The target is a DUF1492 domain-containing protein from Facklamia hominis.

Target sequence: MKVTSNISPFPKQKTLSSTTEDTLIKMLDLSEQINQYIDRVVDLKKEINEAIIALGNEEEKTILEKRYVCFIVWEQIALDMGYSLQNCFKIHKRALSNIEVTS

Starting nanobody, numbered sequentially along the chain: QVQLAESGGGLVQPGGSLRLSCSASGGTSTILTMGWYRQAPGKQRELVASIDTLFLSTTNYADSVKGRFTISRDNVEKRVYLEMNNLKPEDTAVYYCNAEKIFATYWGQGTQVTVSS

This is the structural model for those sequences.
Amino acid sequence: MKVTSNISPFPKQKTLSSTTEDTLIKMLDLSEQINQYIDRVVDLKKEINEAIIALGNEEEKTILEKRYVCFIVWEQIALDMGYSLQNCFKIHKRALSNIEVTS
Amino acid sequence: QVQLAESGGGLVQPGGSLRLSCSASGGTSTILTMGWYRQAPGKQRELVASIDTLFLSTTNYADSVKGRFTISRDNVEKRVYLEMNNLKPEDTAVYYCNAEKIFATYWGQGTQVTVSS
């Protein structure tokens, strides 16, 4: 039984280093997840652009570009193109059916 | 082009369990959903289970398999699993892996699951 307490003029830093390391490991894992999500968004935008470019009809391209690349609301798309909303929806439906994606 | 490979099918007695696996290759970063469909002879192909794979891992199950089947995904690899427990003869079918992109749908070749005494 014994003894003398360990009196040191320097504080222990082992506990702080372990907690800091755990936090850094979590940060690295989260950063990797974020990078993966960013890569997925970039690839998805590329696939959308490629599908739009492959359309042969300019009205279909224009509607899809305004809606899905420029994020313009339907009412403004109709004004920009000089069409009724009904006509825009018809062209939009045709554009989606004309996007050729092998299944 | 996404290619899908299923494994884990086979013959099992009623009440038994099987685990199906599907791995995806080729252009997989933009897959929105993966899942399993099944088709019994003379019936239409039906959804069994699906899991979102782009961001969140939201799952969906057919009513007939809820509580018995579990779909899950590998966090690192493009692979999904279907754990099938308490199998019944009516689960007998060809099970197809499915992957959905925004403008494309992909199917595996199917794996047979047979539940019979």
């Amino acid at each position: 039984m014994k003894v003398t307490s360990n009196i040191s003029p320097f504080p222990k830093q082992k506990t702080l280093s372990s907690t800091t390391e755990d936090t850094l490991i979590k940060m690295l894992d989260l950063s990797e997840q974020i990078n993966q999500y960013i890569d997925r968004v970039v690839d998805l935008k590329k696939e959308i652009n490629e599908a739009i470019i492959a359309l042969g009809n300019e009205e279909e391209k224009t509607i899809l570009e305004k809606r899905y690349v420029c994020f313009i609301v339907w009412e403004q798309i109709a004004l920009d193109m000089g069409y009724s909303l009904q006509n825009c929806f018809k062209i939009h439906k045709r554009a989606l059916s004309n996007i050729e994606v092998t299944s | 082009q996404v290619q899908l490979a299923e494994s884990g099918g086979g013959l099992v007695q009623p009440g038994g369990s099987l685990r199906l696996s599907c791995s995806a290759s080729g252009g997989t970063s933009t897959i929105l959903t993966m899942g399993w469909y099944r088709q019994a002879p003379g019936k239409q192909r039906e959804l069994v289970a699906s899991i979102d794979t782009l961001f969140l891992s939201t799952t969906n199950y057919a009513d007939s398999v809820k509580g018995r089947f579990t779909i899950s995904r590998d966090n690192v690899e493009k692979r999904v699993y279907l754990e099938m427990n308490n199998l019944k003869p009516e689960d007998t079918a060809v099970y197809y892996c499915n992957a959905e992109k925004i403008f494309a749908t992909y199917w595996g070749q199917g794996t047979q699951v047979t539940v019979s005494s």

All structures and outcomes described here come from model predictions rather than from experiments.

## Step 1: Position 102

Problem: What does Ile102→Arg do in the binder's CDR3 loop?

Solution: It is inferior by the score, so the starting design remains the incumbent. Ile102 rests against target Leu44 and Ile48, whereas the arginine variant has no reliable placement. A charge probably suits this hydrophobic patch poorly.

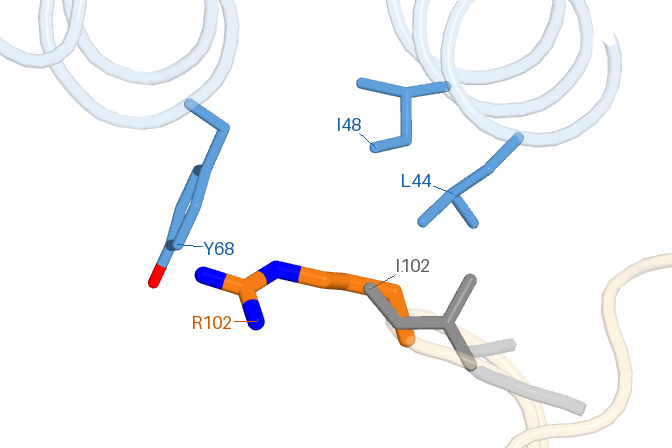
Ile102→Arg near target Leu44, Ile48 and Tyr68, with the old side chain gray, the new one orange and target residues blue. Dashes in these pictures mark polar contacts in a single prediction; the text goes by what most predictions agree on, which may be fewer bonds.

## Step 2: Position 102 again

Problem: How does Ile102→Phe compare?

Solution: It is predicted to stabilize the complex and becomes the incumbent. The ring keeps target Ile48 and trades Leu44 for Tyr68, plausibly a good aromatic partner. Binder Phe103 also gains target Ile52, and binder Lys101 settles against target Glu47.

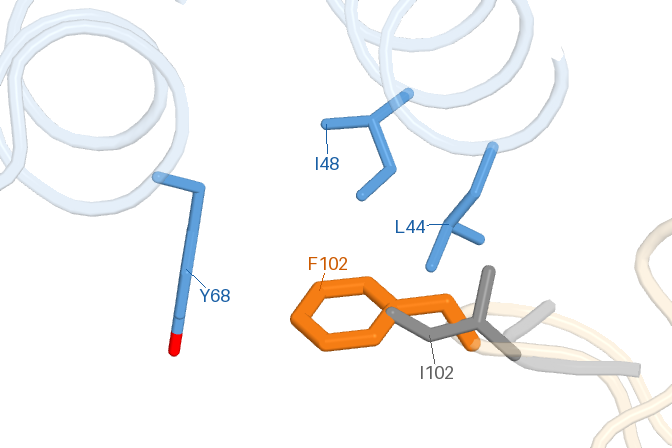
Ile102→Phe with target Leu44, Ile48 and Tyr68.

## Step 3: CDR2 and CDR3

Problem: What follows from Leu54→Phe/Ala104→Phe/Tyr106→Arg?

Solution: The trio is superior by the score and is carried forward. In CDR2, Phe54 retains leucine's packing and backbone hydrogen bond with target Arg40, adding Val41 and Leu44. In CDR3, Phe104 covers target Ile99, Glu100 and Ser103, where alanine only brushed Ser103. Arg106 grazes that serine, while tyrosine had no lasting contact. Greater burial may explain the gain, but no mutation can take sole credit.

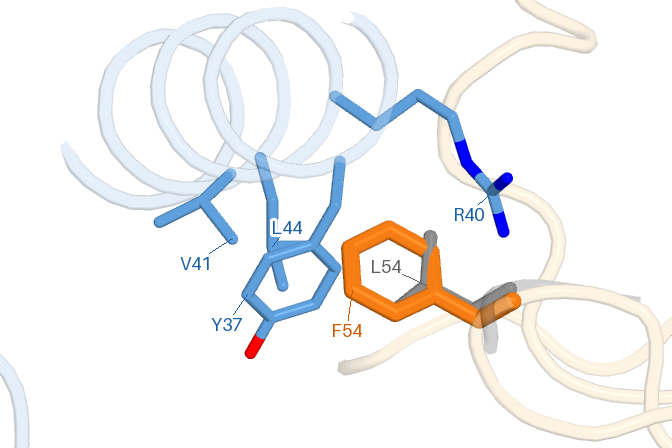
Leu54→Phe with target Tyr37, Arg40, Val41 and Leu44.

## Step 4: Three isoleucines

Problem: How does Ser29→Ile/Phe54→Ile/Phe55→Ile fare?

Solution: It is predicted to destabilize the complex greatly. The binder shifts, and CDR1 position 29 loses its hydrogen bond to target Asp43. Ile54 holds target Arg40 but gives up Val41 and Leu44, and Ile55 only skims target Tyr37, where phenylalanine packed. Reduced coverage of this helix may be responsible, though the three effects cannot be separated.

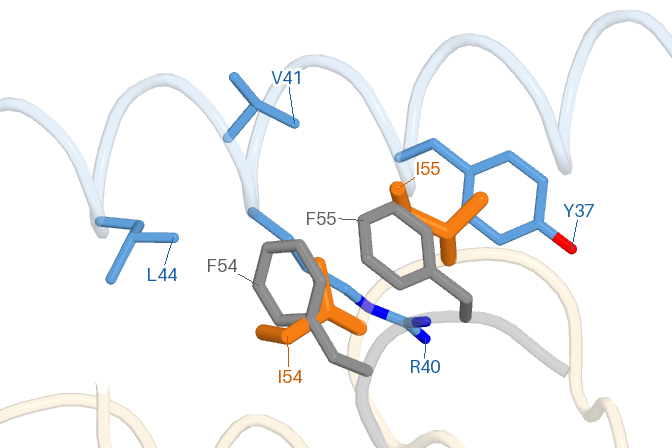
Phe54→Ile/Phe55→Ile with target Tyr37, Arg40, Val41 and Leu44.

## Step 5: Position 55

Problem: What happens with Phe55→Leu?

Solution: The score is essentially unchanged, and the incumbent stays. Leucine lies against target Tyr37 as phenylalanine does, suggesting that this contact needs no ring. Binder Thr53 loses its backbone hydrogen bond to target Arg40 at no evident cost.

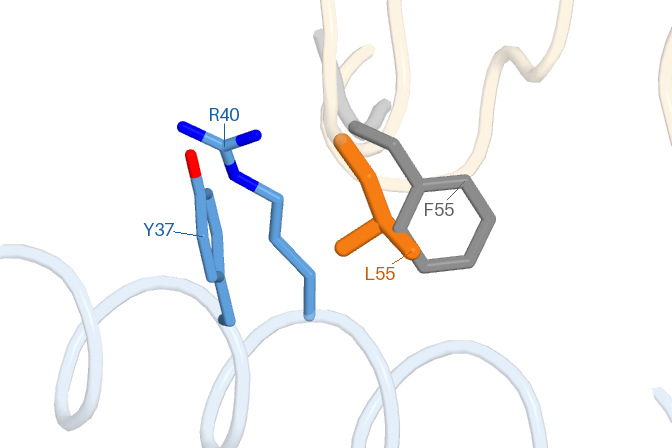
Phe55→Leu with target Tyr37 and Arg40.

## Step 6: Positions 102 and 104

Problem: What is the effect of Phe102→Ile/Phe104→Gly?

Solution: By the score, the pair is inferior. Ile102 returns to target Leu44 and Ile48, leaving Tyr68. Glycine, having no side chain, abandons target Ile99, Glu100 and Ser103. Step 2 already favors phenylalanine at 102, so the cost of glycine alone is uncertain.

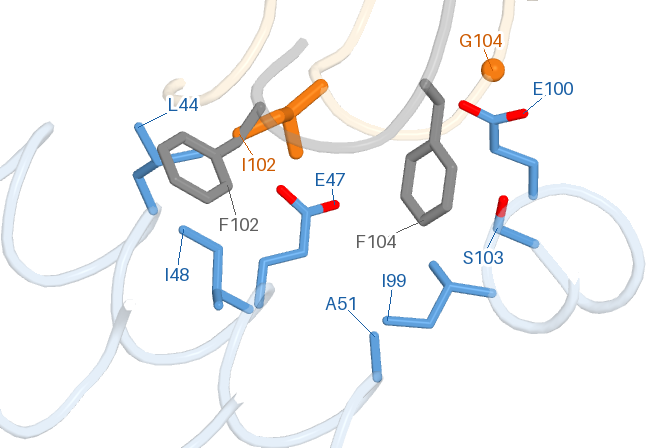
Phe102→Ile/Phe104→Gly with target Leu44, Glu47, Ile48, Ala51, Ile99, Glu100 and Ser103.

## Step 7: The same two positions

Problem: And Phe102→Leu/Phe104→Gly?

Solution: This version is far inferior by the score. Leu102 also exchanges target Tyr68 for Leu44, and Gly104 again makes no lasting contact. Binder Phe103 loses target Tyr68 too, and the backbone bond from binder Thr53 disappears, which may explain the larger penalty.

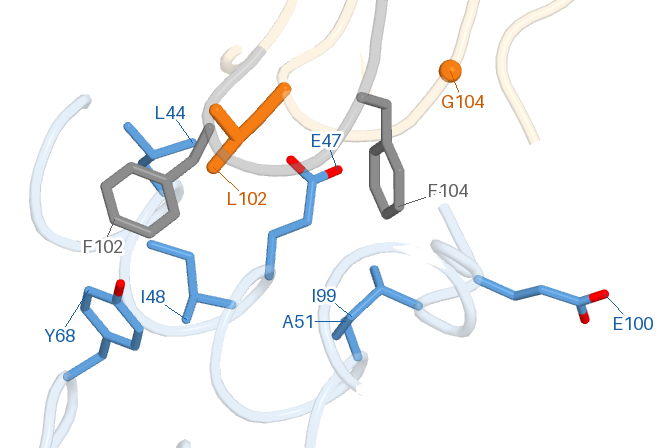
Phe102→Leu/Phe104→Gly with target Leu44, Glu47, Ile48, Ala51, Tyr68, Ile99 and Glu100.

## Step 8: Position 30

Problem: What does Thr30→Arg do in CDR1?

Solution: Strong destabilization is predicted. Threonine nestles against target Asp43, Leu44 and Glu47, hydrogen-bonding to Glu47. Arginine forms a salt bridge with Asp43 and a backbone bond to Glu47, but leaves Leu44 and lies against the target's positively charged Arg40. Binder Ser29 also loses its bond to Asp43. The salt bridge apparently cannot replace threonine's compact fit.

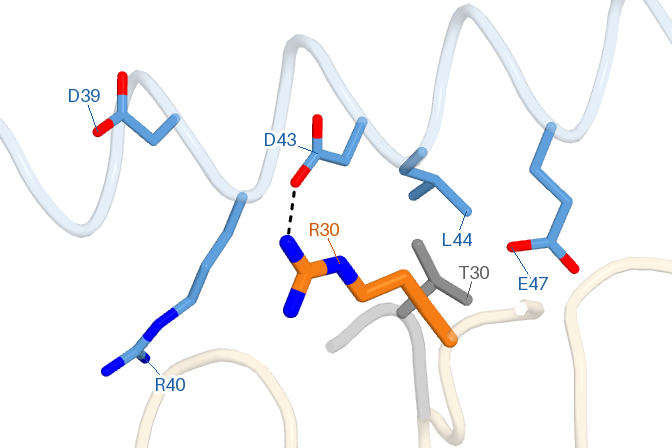
Thr30→Arg with target Asp39, Arg40, Asp43, Leu44 and Glu47.

## Step 9: Position 103

Problem: How does Phe103→Leu fare in CDR3?

Solution: It is markedly inferior by the score. Phe103 occupies a pocket formed by target Ile48, Ala51, Ile52, Tyr68, Leu96 and Ile99. Leucine reaches only Ile48 and Ile99, so hydrophobicity without sufficient size seems inadequate here.

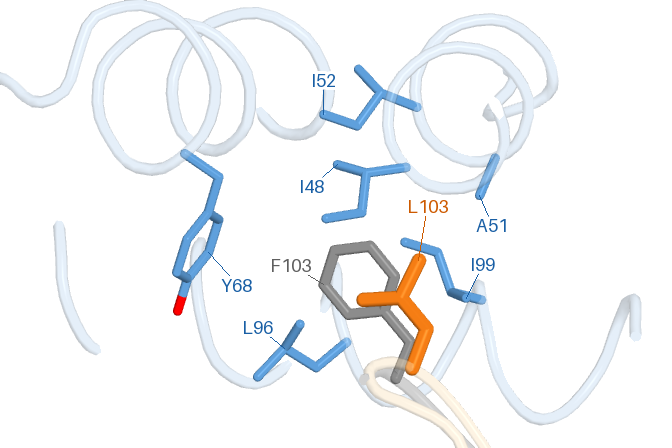
Phe103→Leu with target Ile48, Ala51, Ile52, Tyr68, Leu96 and Ile99.

## Step 10: Position 53

Problem: What comes of Thr53→Ala in CDR2?

Solution: The variant scores about level with the incumbent and is not kept. The hydrogen bond to target Arg40 comes from the binder's backbone, so alanine preserves it. The threonine side chain appears dispensable.

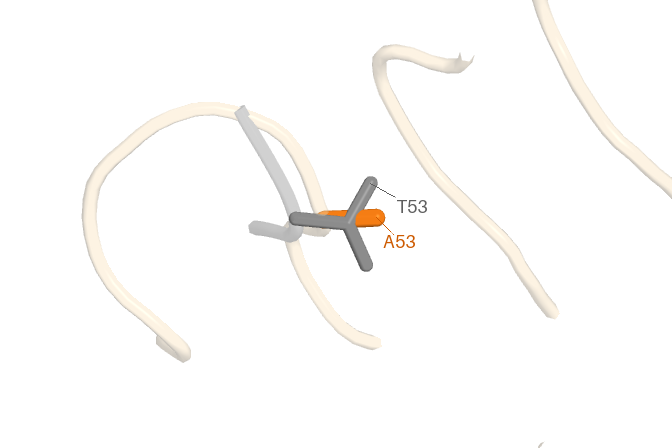
Thr53→Ala, with no target residue near enough to draw.

## Step 11: CDR1 and CDR3

Problem: What follows from Ser29→Ile/Lys101→Tyr?

Solution: The pair is predicted to stabilize the complex greatly and becomes the incumbent. Position 29 swaps its hydrogen bond to target Asp43 for packing against the target's terminal Ser103. Tyr101 forfeits lysine's salt bridge with target Glu47 and has no persistent contact.

New hydrogen bonds appear elsewhere: binder Gln1 to the backbone of target Val101, binder Val2 to target Ser103 through both backbones, and the backbone of binder Thr30 to target Glu47. These may account for the gain, but neither mutation is isolated, and Ile29 also appeared in the unfavorable step 4.

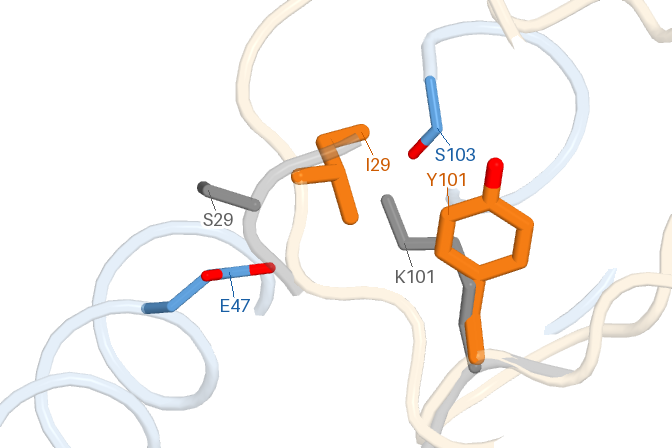
Ser29→Ile/Lys101→Tyr with target Glu47 and Ser103, the old binder overlaid on the new pose.

## Step 12: Glutamine at 103

Problem: How does Phe103→Gln compare?

Solution: It is far inferior by the score. Phenylalanine fills the target's pocket, while the glutamine variant yields no dependable pose. Burying a polar amide among largely nonpolar side chains is probably costly.

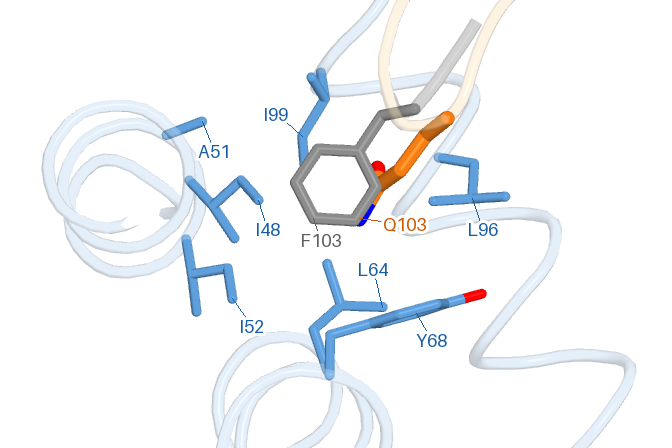
Phe103→Gln overlaid on the earlier pose, with target Ile48, Ala51, Ile52, Leu64, Tyr68, Leu96 and Ile99.

## Step 13: Positions 28 and 103

Problem: What does Thr28→Arg/Phe103→Leu do?

Solution: The prediction is a large destabilization. Arg28 in CDR1 only brushes target Glu47, as threonine does. Leu103 keeps target Tyr68, Leu96 and Ile99 but loses Ile48, Ala51 and Ile52, and binder Val2 loses its backbone bond. Given step 9, leucine is the likelier cause.

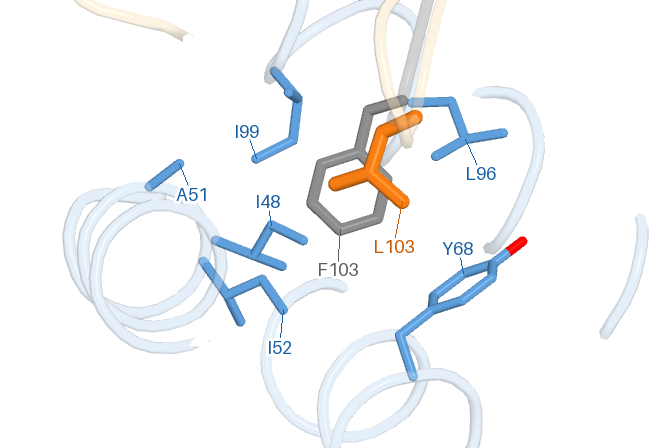
Phe103→Leu with target Ile48, Ala51, Ile52, Tyr68, Leu96 and Ile99.

## Step 14: Positions 30 and 54

Problem: What happens with Thr30→Leu/Phe54→Tyr?

Solution: The pair is much inferior by the score, and its placement is uncertain. Leucine lacks the hydroxyl that Thr30 offers target Glu47. Tyrosine adds one to a ring lying against target Tyr37, Arg40, Val41 and Leu44. Either change could disturb the fit.

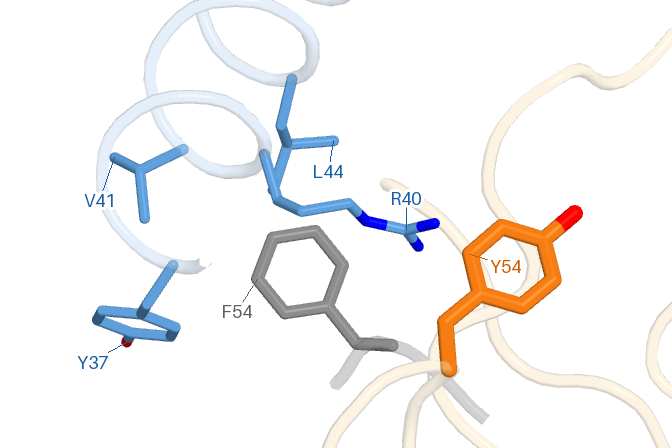
Phe54→Tyr overlaid on the earlier pose, with target Tyr37, Arg40, Val41 and Leu44.

## Step 15: Positions 29 and 102

Problem: How does Ile29→Asn/Phe102→Leu fare?

Solution: It is predicted to destabilize the complex severely. Leu102 still touches target Ile48 and Tyr68, but Asn29 leaves target Ser103 for Arg40 and Asp43, hydrogen-bonding to the latter. The binder moves, and the bonds gained in step 11 vanish. That loss may be the cause, though either mutation could contribute.

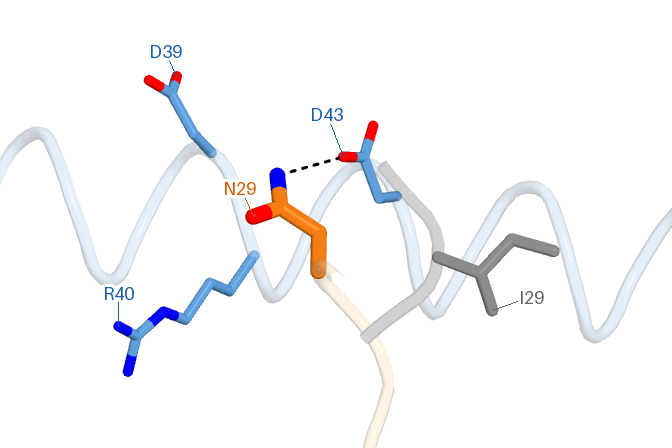
Ile29→Asn with target Asp39, Arg40 and Asp43, the old binder overlaid on the new pose.

## Step 16: Leucine at 103

Problem: What does Phe103→Leu alone do to the present incumbent?

Solution: The score rates it far inferior. As in step 13, leucine misses target Ile48, Ala51 and Ile52, showing that Arg28 is not needed for a large penalty. Binder Phe55 also loses target Gln36.

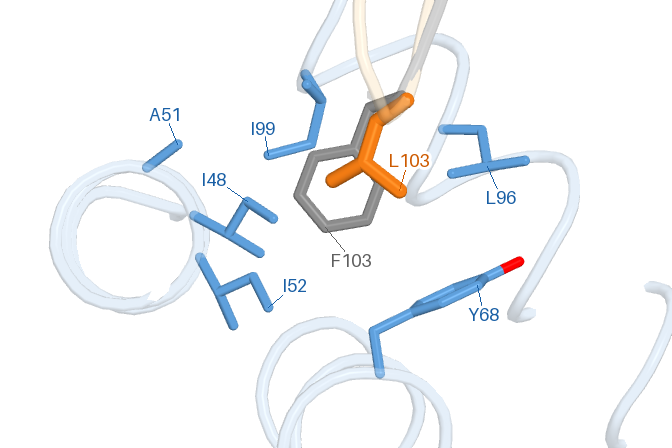
Phe103→Leu with target Ile48, Ala51, Ile52, Tyr68, Leu96 and Ile99.

## Step 17: Positions 30, 103 and 105

Problem: What follows from Thr30→Glu/Phe103→Met/Thr105→Lys?

Solution: Substantial destabilization is predicted, with no trustworthy pose. Glu30 could repel threonine's former partner, target Glu47, and flexible methionine may fill the pocket less well than a ring. Thr105 in CDR3 only grazes target Glu100, and the effect of lysine there is unresolved.

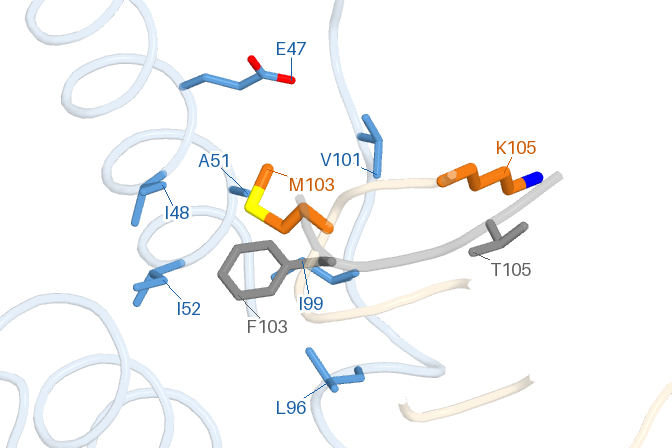
Phe103→Met/Thr105→Lys with target Glu47, Ile48, Ala51, Ile52, Leu96, Ile99 and Val101.

## Step 18: Positions 30, 102 and 105

Problem: How does Thr30→Ser/Phe102→Asp/Thr105→Ser compare?

Solution: It is far inferior by the score and cannot be placed reliably. Each serine keeps a hydroxyl but drops a methyl, which at position 30 may reduce packing against target Leu44. Aspartate puts a charge where the ring met target Ile48 and Tyr68. It is the likeliest cause by analogy with step 1, but is not isolated.

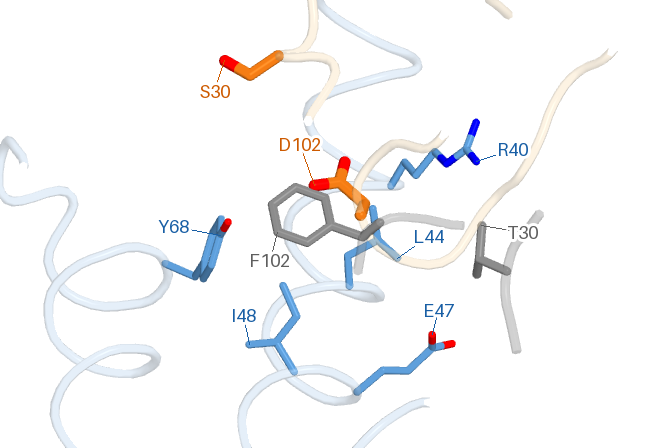
Phe102→Asp/Thr30→Ser with target Arg40, Leu44, Glu47, Ile48 and Tyr68.

## The resulting design

The best design is the incumbent from step 11, carrying Ser29→Ile/Leu54→Phe/Lys101→Tyr/Ile102→Phe/Ala104→Phe/Tyr106→Arg. It is far superior to the start by the score, and its interface is predicted with confidence.

Final sequence: QVQLAESGGGLVQPGGSLRLSCSASGGTITILTMGWYRQAPGKQRELVASIDTFFLSTTNYADSVKGRFTISRDNVEKRVYLEMNNLKPEDTAVYYCNAEYFFFTRWGQGTQVTVSS

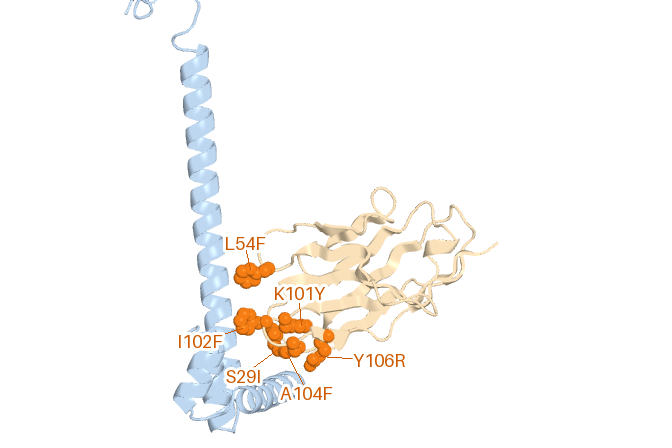
The whole final complex, with the target pale blue, the binder pale orange and the side chains that differ from the start as orange spheres.

## What this target wants

The predictions favor large aromatic side chains on the target's hydrophobic helical face. Binder Phe103 fills the pocket between target Ile48 and Ile99, and Phe102 spans target Ile48 and Tyr68. Phe54 covers target Tyr37, Arg40, Val41 and Leu44, and Phe104 covers the target's C-terminal stretch, although neither was changed alone. Position 55 accepts phenylalanine or leucine, and position 53 threonine or alanine.

Around these, the favored design has a compact, hydrogen-bonding Thr30 against target Leu44 and Glu47. Its Gln1, Val2 and Ile29 engage the target's C-terminus, and its Arg106 forms a salt bridge with target Glu100.

The predictions disfavor charge at binder position 102, smaller or polar residues at 103, and arginine at 30. A salt bridge alone is a poor guide: step 8 gains one and scores far lower, while step 11 loses one and scores far higher.